# Substitutions in a minibinder against an Enterococcus glycosyl transferase family 28 domain

The binder covers a largely hydrophobic helix face near the target's C-terminus, along with a neighboring patch of nonpolar and basic side chains. The target is a glycosyl transferase family 28 C-terminal domain-containing protein from Enterococcus. All structures and binding changes described here are computed, not measured.

Target sequence: MIFITLGSQKFQFNRLLQWMDQIIDEKIIDDEMFAQIGYSDYHPKNFSFCNFLNRKEFLEMIDKADLVISHAGTGSIVTALKLKKKVIVVPRKAVFGEHIDDHQYEITKNFTDLNFLYGCTEFKEMKTKIKNIYNKEFTPFVSNNNLYIKKIKSFIDDEVE

Starting binder sequence: SLEQRREKRALKAEARRLLSAFLNIKSPESMAYFERLLQEALRMAREVAKGGDKSVIEFLAVLRGIDFDIRNGLFYSKYLQ

Modelled complex:
């Protein structure tokens, strides 16, 4: 199953949903798809969708997925990577009215350069990457937060004053 | 020196506030508060680290690591979907 998430930002991201409908129409893959479409008003023709998921439902959908296709929201990306999922990220574009700025391109580039996932900016890339991703080796993602917390506590508890 | 010890104690007080904010990130507002405390802690730690204290230098490196992760979208919070 492929889980598609556009996040909960108050902007349209119909372009990604249309790409995924067309991938099914072209029979590029035969995987089942489910989408969280947020505020987007394009309704997929070829797969089930909902507007929003609560935190539990969101985690359940990622856990079920063989592949996560996401906008470039760090919460969605990091959650999927920590659950050891293959991820394709499509950044929202400001010029298309999909976001207030192009910050998602920087997020996409950073995760891509670190070999955590495929970044994808064009439909022809999506067609290739969705077919190849199961054979691609990525660097495992490990959050540093627990290490940071431990080291901050060590500084606080340092006996040298 | 007494001044260096005083500065380190002030930095530890700031570190306690930062840790509490870190552990309590639950909304965009609490994330913004954490980021503000991070920037103040960075400013203070840079000045105190000039004294050469190894634990302060290590703490500064931790703060720079967190700041790097936030700036590069590598900082995980379950409230930032």
């Amino acid at each position: 199953m492929i889980f598609i998430t556009l996040g909960s930002q108050k902007f349209q991201f119909n372009r990604l949903l249309q790409w995924m409908d067309q991938i099914i129409d072209e029979k590029i893959i035969d995987d089942e798809m489910f989408a969280q479409i947020g505020y987007s008003d394009y309704h997929p023709k070829n797969f089930s969708f909902c507007n929003f998921l609560n935190r539990k439902e969101f985690l359940e959908m990622i856990d079920k997925a063989d592949l996560v296709i996401s906008h470039a929201g760090t919460g969605s990306i990091v959650t999927a990577l920590k659950l050891k999922k293959k991820v394709i990220v499509v950044p929202r574009k400001a010029v298309f009215g999909e976001h207030i700025d192009d910050h998602q391109y920087e997020i996409t580039k950073n995760f891509t350069d670190l070999n955590f996932l495929y970044g994808c900016t064009e439909f022809k890339e999506m067609k290739t990457k969705i077919k190849n991703i199961y054979n691609k080796e990525f660097t495992p993602f490990v959050s540093n937060n627990n290490l940071y917390i431990k080291k901050i506590k060590s500084f606080i508890d340092d006996e040298v004053e | 020196s007494l001044e260096q010890r005083r500065e380190k104690r002030a930095l530890k007080a700031e570190a306690r506030r930062l840790l509490s904010a870190f552990l309590n990130i639950k909304s965009p507002e609490s994330m913004a508060y954490f980021e503000r405390l991070l920037q103040e802690a960075l400013r203070m730690a840079r000045e105190v680290a000039k004294g050469g204290d190894k634990s302060v230098i290590e703490f500064l490196a931790v703060l720079r690591g967190i700041d790097f992760d936030i700036r590069n979208g590598l900082f995980y919070s379950k409230y930032l979907q």

The first and third helices of the 81-residue binder lie against target Tyr148, Ile152, Phe155 and Ile156, and its C-terminal loop extends over the neighboring patch. Each mutant is built on and compared with the template, the best design at that point.

## Tyrosine 79 to phenylalanine

Tyr79, in the binder's terminal loop, rests against target Arg55. The predicted effect of this substitution on binding is null. Phe79 keeps no steady target contact, which suggests that the original one contributes little.

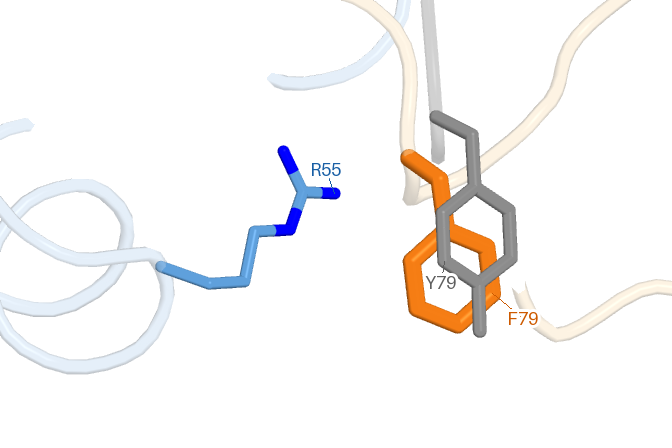
Tyrosine 79 to phenylalanine beside target Arg55, with the old side chain gray, the new one orange and target residues blue. In every panel, a dashed line is a polar contact in that particular model; the text goes by what most predictions agree on, which may be fewer bonds.

## Lysine 78 to proline

Binder Lys78, in the same loop, places its positive charge near target Arg55. The mutant retains the template's predicted affinity. Proline removes the like-charge pairing but makes no lasting contact, so that repulsion appears to cost little.

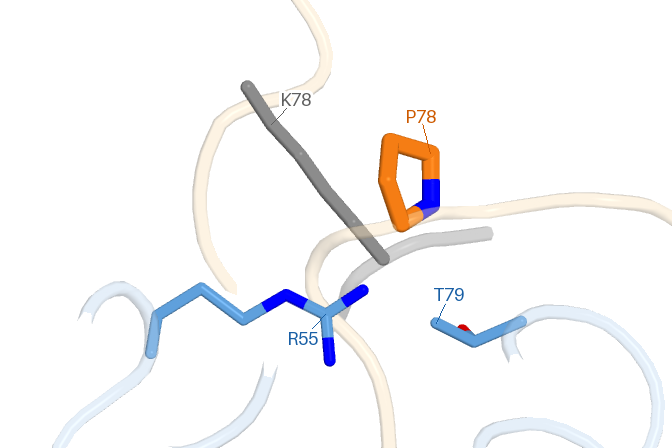
Lysine 78 to proline, with target Arg55 and Thr79.

## Leucine 74 to histidine

Leu74, early in the binder loop, lies against target Phe111. Neither template nor mutant is predicted to be the better binder. His74 meets target Phe116 and Phe141 instead, plausibly trading one nonpolar contact for comparable ring packing.

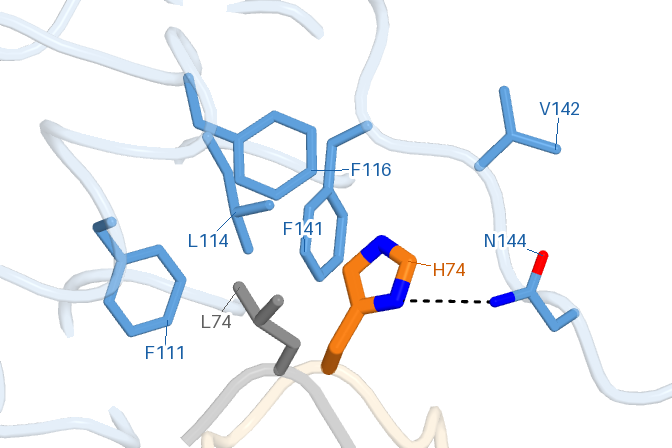
Leucine 74 to histidine, with target Phe111, Leu114, Phe116 and Phe141.

## Asparagine 72 to lysine, lysine 78 to proline and leucine 80 to alanine

Binder Asn72, ending the third helix, packs against target Asn110 and hydrogen bonds to it through both side chain and backbone. Binder Lys78 sits near target Arg55, and Leu80 grazes target Gly75 and Ser76. The predicted effect on binding is favorable, and this mutant becomes the template.

Lys72 keeps the packing and backbone bond to Asn110. Target Arg55 now hydrogen bonds to the backbones of binder Pro78 and Ala80, and to binder Tyr76. A loop better seated around this arginine may explain the gain, but no single substitution can be credited, and proline alone is neutral.

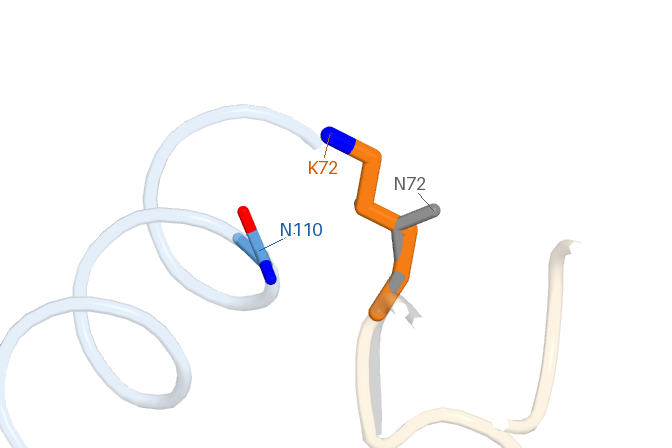
Asparagine 72 to lysine, with target Asn110.

## Tyrosine 76 to glutamate

Binder Tyr76 lies on target Val78 and Lys82, hydrogen bonds to target Arg55, and bonds through its backbone to target Asn145. Predicted affinity improves over the template, and the substitution is carried forward. Glu76 gives up Arg55 but keeps the other contacts, adding a salt bridge to Lys82 and a hydrogen bond to target Ser143. A carboxylate probably complements this lysine and hydroxyl better than an aromatic ring does.

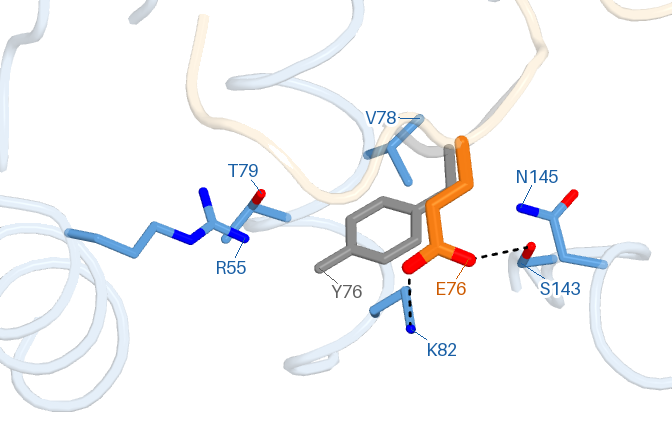
Tyrosine 76 to glutamate, with target Arg55, Val78, Lys82, Ser143 and Asn145.

## Proline 78 to valine

In the current template, binder Pro78 only brushes target Arg55. Neither design emerges as the better predicted binder. Val78 of the mutant hydrogen bonds to Arg55 through its backbone, an interaction that needs no particular side chain and may explain the tolerance here.

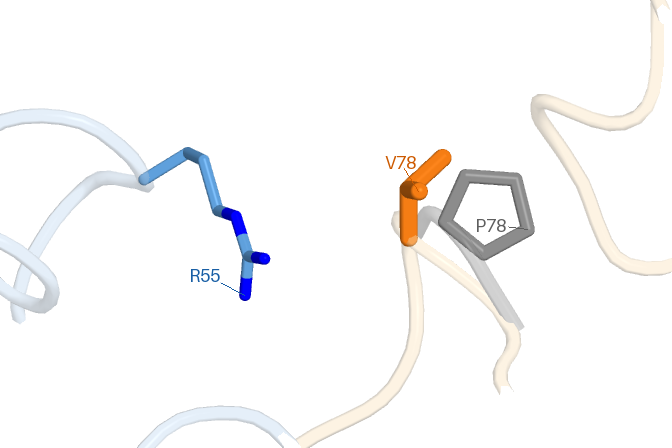
Proline 78 to valine, with target Arg55.

## Leucine 74 to serine

Binder Leu74 now nestles against target Phe111 and Leu114. The predicted effect on binding is strongly unfavorable. Ser74 holds no steady contact, the binder shifts on the target, and binder Lys72 and Asp69 lose their bonds to target Asn110 and Asn144, respectively. Since histidine is tolerated in the starting design, the likely requirement is enough bulk to reach this hydrophobic patch.

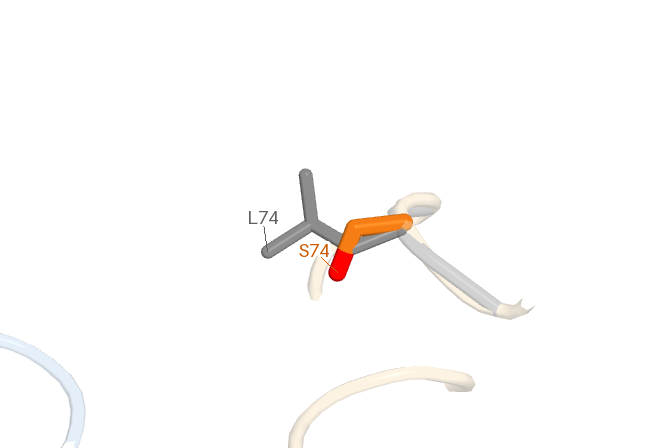
Leucine 74 to serine, with the old binder laid onto the new pose and no target residue near enough to draw.

## Alanine 15 to glutamate, phenylalanine 75 to tyrosine and glutamine 81 to methionine

Ala15, in the binder's first helix, sits against target Phe155 and Ile156. In the binder loop, Phe75 contacts target Asn145, while Gln81 skims target residues including Ser8 and His71. Predicted affinity falls far below the template's. The mutant cannot be placed reliably on the target, so its contacts are unknown. Forcing a charge into the tight hydrophobic site at position 15 is a plausible cause, but the substitutions are not separated.

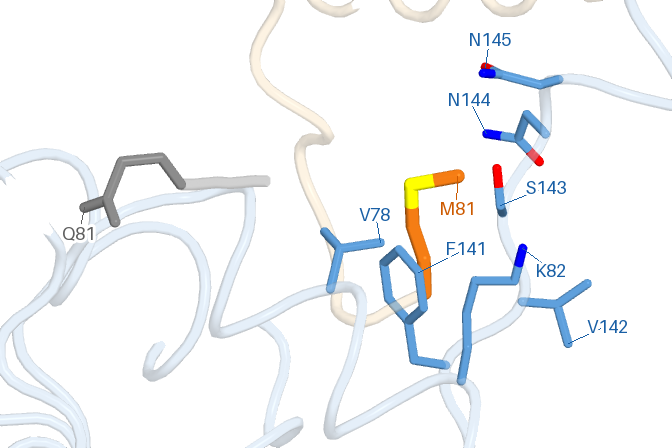
Glutamine 81 to methionine, with the mutant laid onto the earlier pose near target Val78, Lys82 and Phe141 through Asn145.

## Phenylalanine 59 to methionine

Phe59, in the binder's third helix, presses against target Ile152 and Phe155. The two designs are predicted to bind about equally well. Met59 reaches the same residues, suggesting that hydrophobic bulk matters here more than aromaticity.

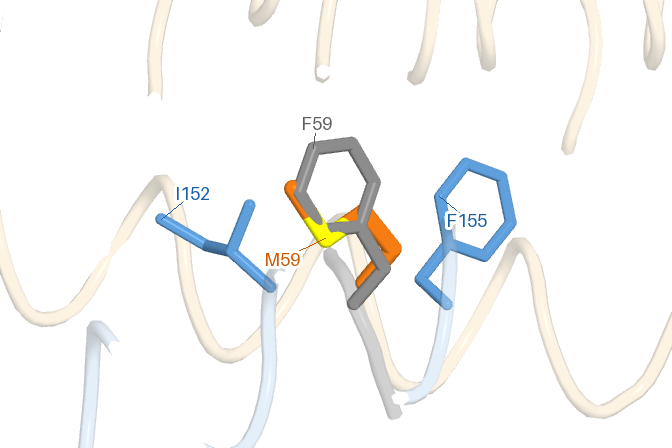
Phenylalanine 59 to methionine, with target Ile152 and Phe155.

## Lysine 12 to histidine

Lys12, in the binder's first helix, lies along target Phe155, Ile156 and Asp158 and hydrogen bonds to the Asp158 backbone. The substitution has no clear predicted effect on binding. His12 bonds to the Phe155 backbone instead and contacts Phe155 and target Glu159, while binder Arg16 gains a salt bridge to Glu159. The exchanges seem to balance.

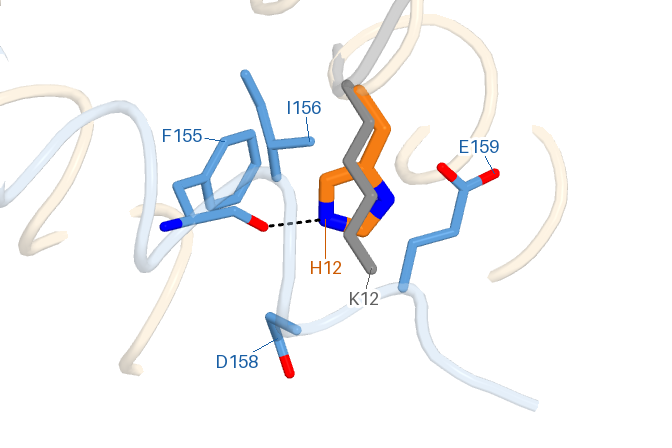
Lysine 12 to histidine, with target Phe155, Ile156, Asp158 and Glu159.

## Arginine 16 to methionine, valine 56 to leucine and phenylalanine 75 to arginine

In the binder helices, Arg16 touches target Ile156 and Val56 touches target Phe155; in the loop, Phe75 meets target Asn145. Predicted affinity is sharply diminished relative to the template.

Met16 and Leu56 keep their partners, but Arg75 only grazes target Thr74 and Val78. Binder Phe22 also leaves target Ile152, and binder Asp69 loses its bond to target Asn144. A charge replacing the ring in largely nonpolar surroundings may be responsible, although this substitution is not isolated.

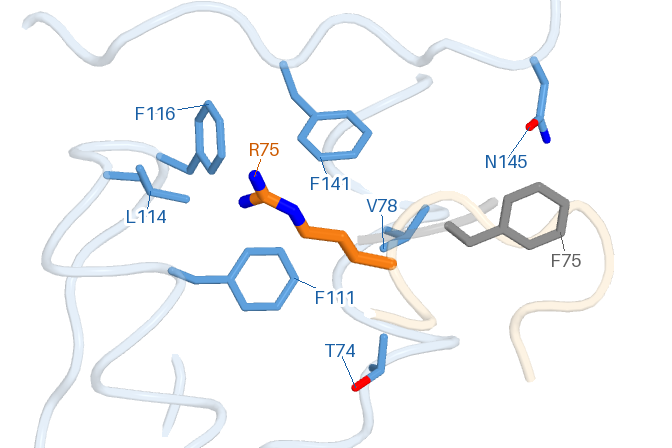
Phenylalanine 75 to arginine, with target Thr74, Val78, Phe111, Phe141 and Asn145.

## Serine 55 to alanine

Ser55, early in the binder's third helix, hydrogen bonds to target Asp158. Prediction favors neither template nor mutant. Ala55 rests against target Phe155 and Asp158, so modest packing apparently makes up for the bond.

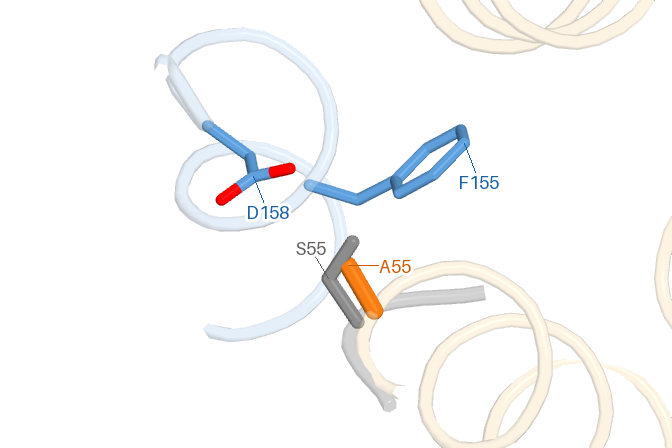
Serine 55 to alanine, with target Phe155 and Asp158.

## Glutamate 76 to aspartate

Binder Glu76 lies on target Val78, forms a salt bridge with target Lys82, and hydrogen bonds to target Ser143 and, through its backbone, Asn145. The predicted effect on binding is favorable, making this mutant the template. Asp76 preserves these interactions and also packs against Asn145. The shorter side chain may draw the loop closer while holding the charge in place with less flexibility.

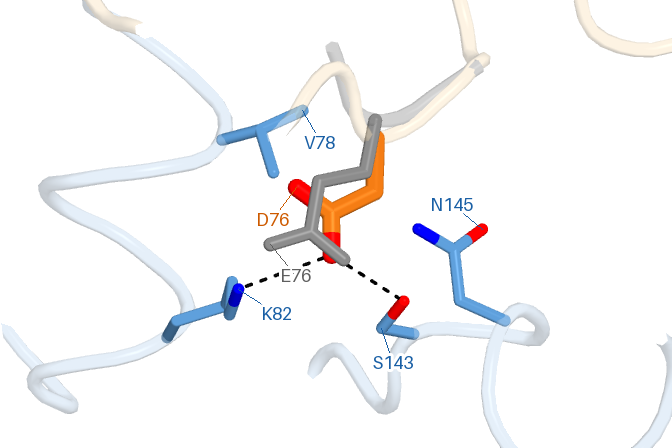
Glutamate 76 to aspartate, with target Val78, Lys82, Ser143 and Asn145.

## Tyrosine 79 to phenylalanine in the Asp76 template

Binder Tyr79 has no persistent target contact in this template. Predicted affinity is retained. Phe79 makes only glancing contact with target Arg55 and Gly75, again suggesting that the hydroxyl is dispensable.

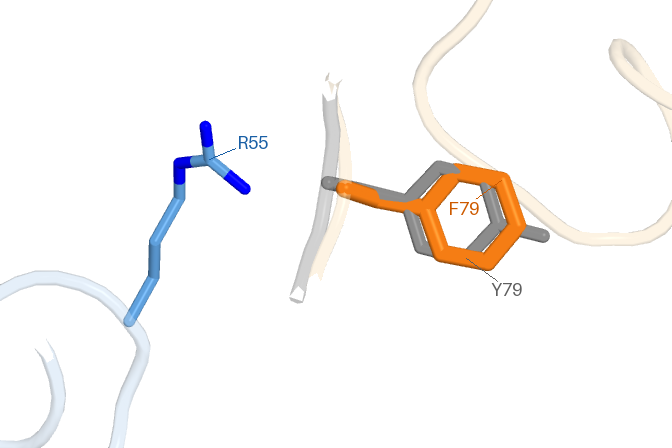
Tyrosine 79 to phenylalanine, with target Arg55.

## Phenylalanine 22 to leucine, serine 55 to alanine and tyrosine 79 to phenylalanine

Phe22, in the binder's first helix, fits among target Asn145, Tyr148, Ile149 and Ile152. Binder Ser55 bonds to target Asp158, and Tyr79 has no stable partner. Of the two designs, the template is predicted to bind better.

Leu22 scarcely reaches Ile149 and Ile152, Ala55 again meets target Phe155 and Asp158, and Phe79 stays free. Because the latter two substitutions are neutral singly, the lost ring at position 22 is the likeliest cause.

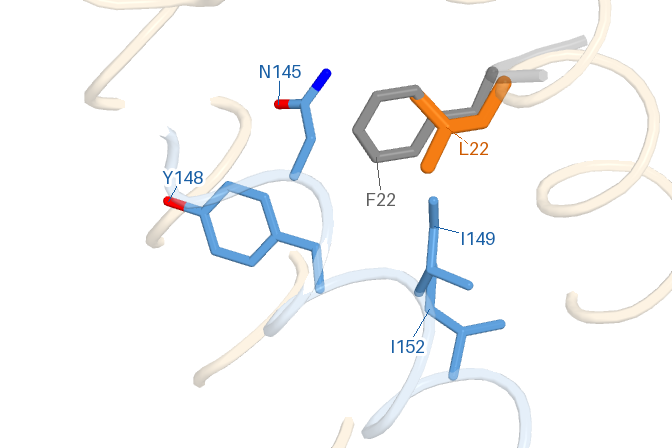
Phenylalanine 22 to leucine, with target Asn145, Tyr148, Ile149 and Ile152.

## Aspartate 76 to histidine

Binder Asp76 pairs with target Lys82 and Ser143 and lies against target Val78 and Asn145. The predicted effect on binding is highly unfavorable. His76 still touches Val78 and Lys82 and keeps the backbone bond to Asn145, but loses the salt bridge and the Ser143 bond. Together with tyrosine and glutamate, this points to a preference for negative charge.

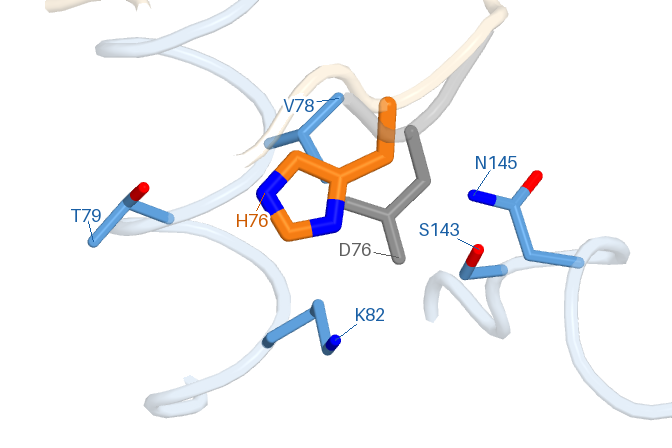
Aspartate 76 to histidine, with target Val78, Lys82, Ser143 and Asn145.

## Methionine 31 to glutamine, serine 55 to alanine and glycine 65 to alanine

Met31, in the binder's second helix, has no steady target contact. In the third helix, Ser55 bonds to target Asp158 and the Gly65 backbone to target Tyr148. Predicted affinity drops steeply from the template's. No dependable binding arrangement emerges, so contacts cannot explain the loss.

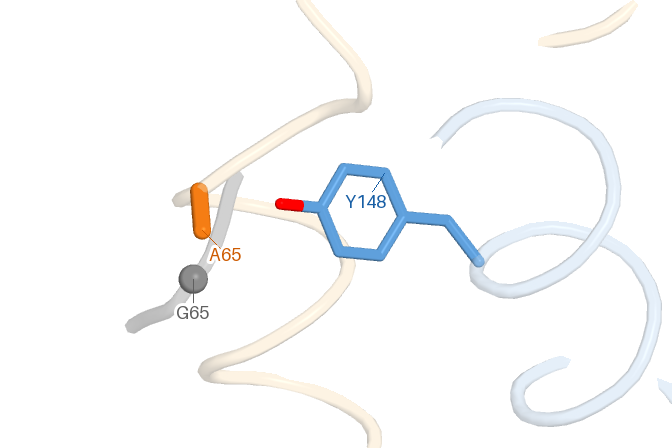
Glycine 65 to alanine, with the mutant laid onto the earlier pose beside target Tyr148.

## Glycine 65 to alanine

Here only binder Gly65, whose backbone bonds to target Tyr148, is replaced. Neither design is the better predicted binder. Ala65 trades that bond for packing against Tyr148, and binder Asp69 loses its bond to target Asn144. With both alanines tolerated singly, the preceding loss may stem from Gln31, perhaps through the binder's own fold, or from the combination.

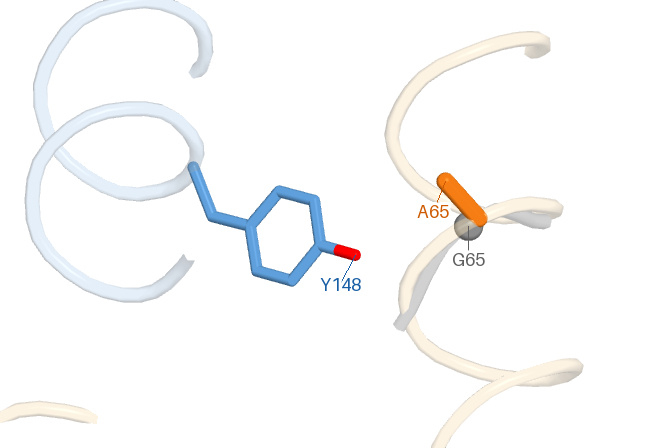
Glycine 65 to alanine, with target Tyr148.

## The best design and the target's preferences

The best design carries Lys72, Asp76, Pro78 and Ala80, and is predicted to bind far better than the starting design, with a confidently modelled interface.

Final binder sequence: SLEQRREKRALKAEARRLLSAFLNIKSPESMAYFERLLQEALRMAREVAKGGDKSVIEFLAVLRGIDFDIRKGLFDSPYAQ

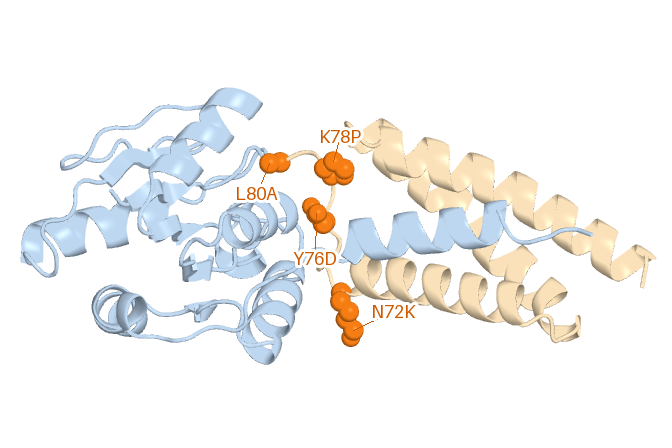
The final complex, with the target pale blue, the binder pale orange and side chains that differ from the start as orange spheres.

The predictions favor a hydrophobic face over target Tyr148, Ile149, Ile152, Phe155 and Ile156, supplied by binder residues including Ala15, Leu19, Phe22 and Phe59. Position 59 accepts methionine, whereas position 22 appears to need its large ring. In the binder loop, they favor a bulky residue at 74 against target Phe111 and Leu114, and an acid at 76, preferably aspartate, facing target Lys82 and Ser143. Binder positions 12, 55, 65, 78 and 79 tolerate the single substitutions tried.

The predictions most clearly disfavor serine at binder position 74 and loss of the acid at 76. Charges at 15 or 75 and glutamine at 31 also warrant caution, although that evidence comes only from combined substitutions.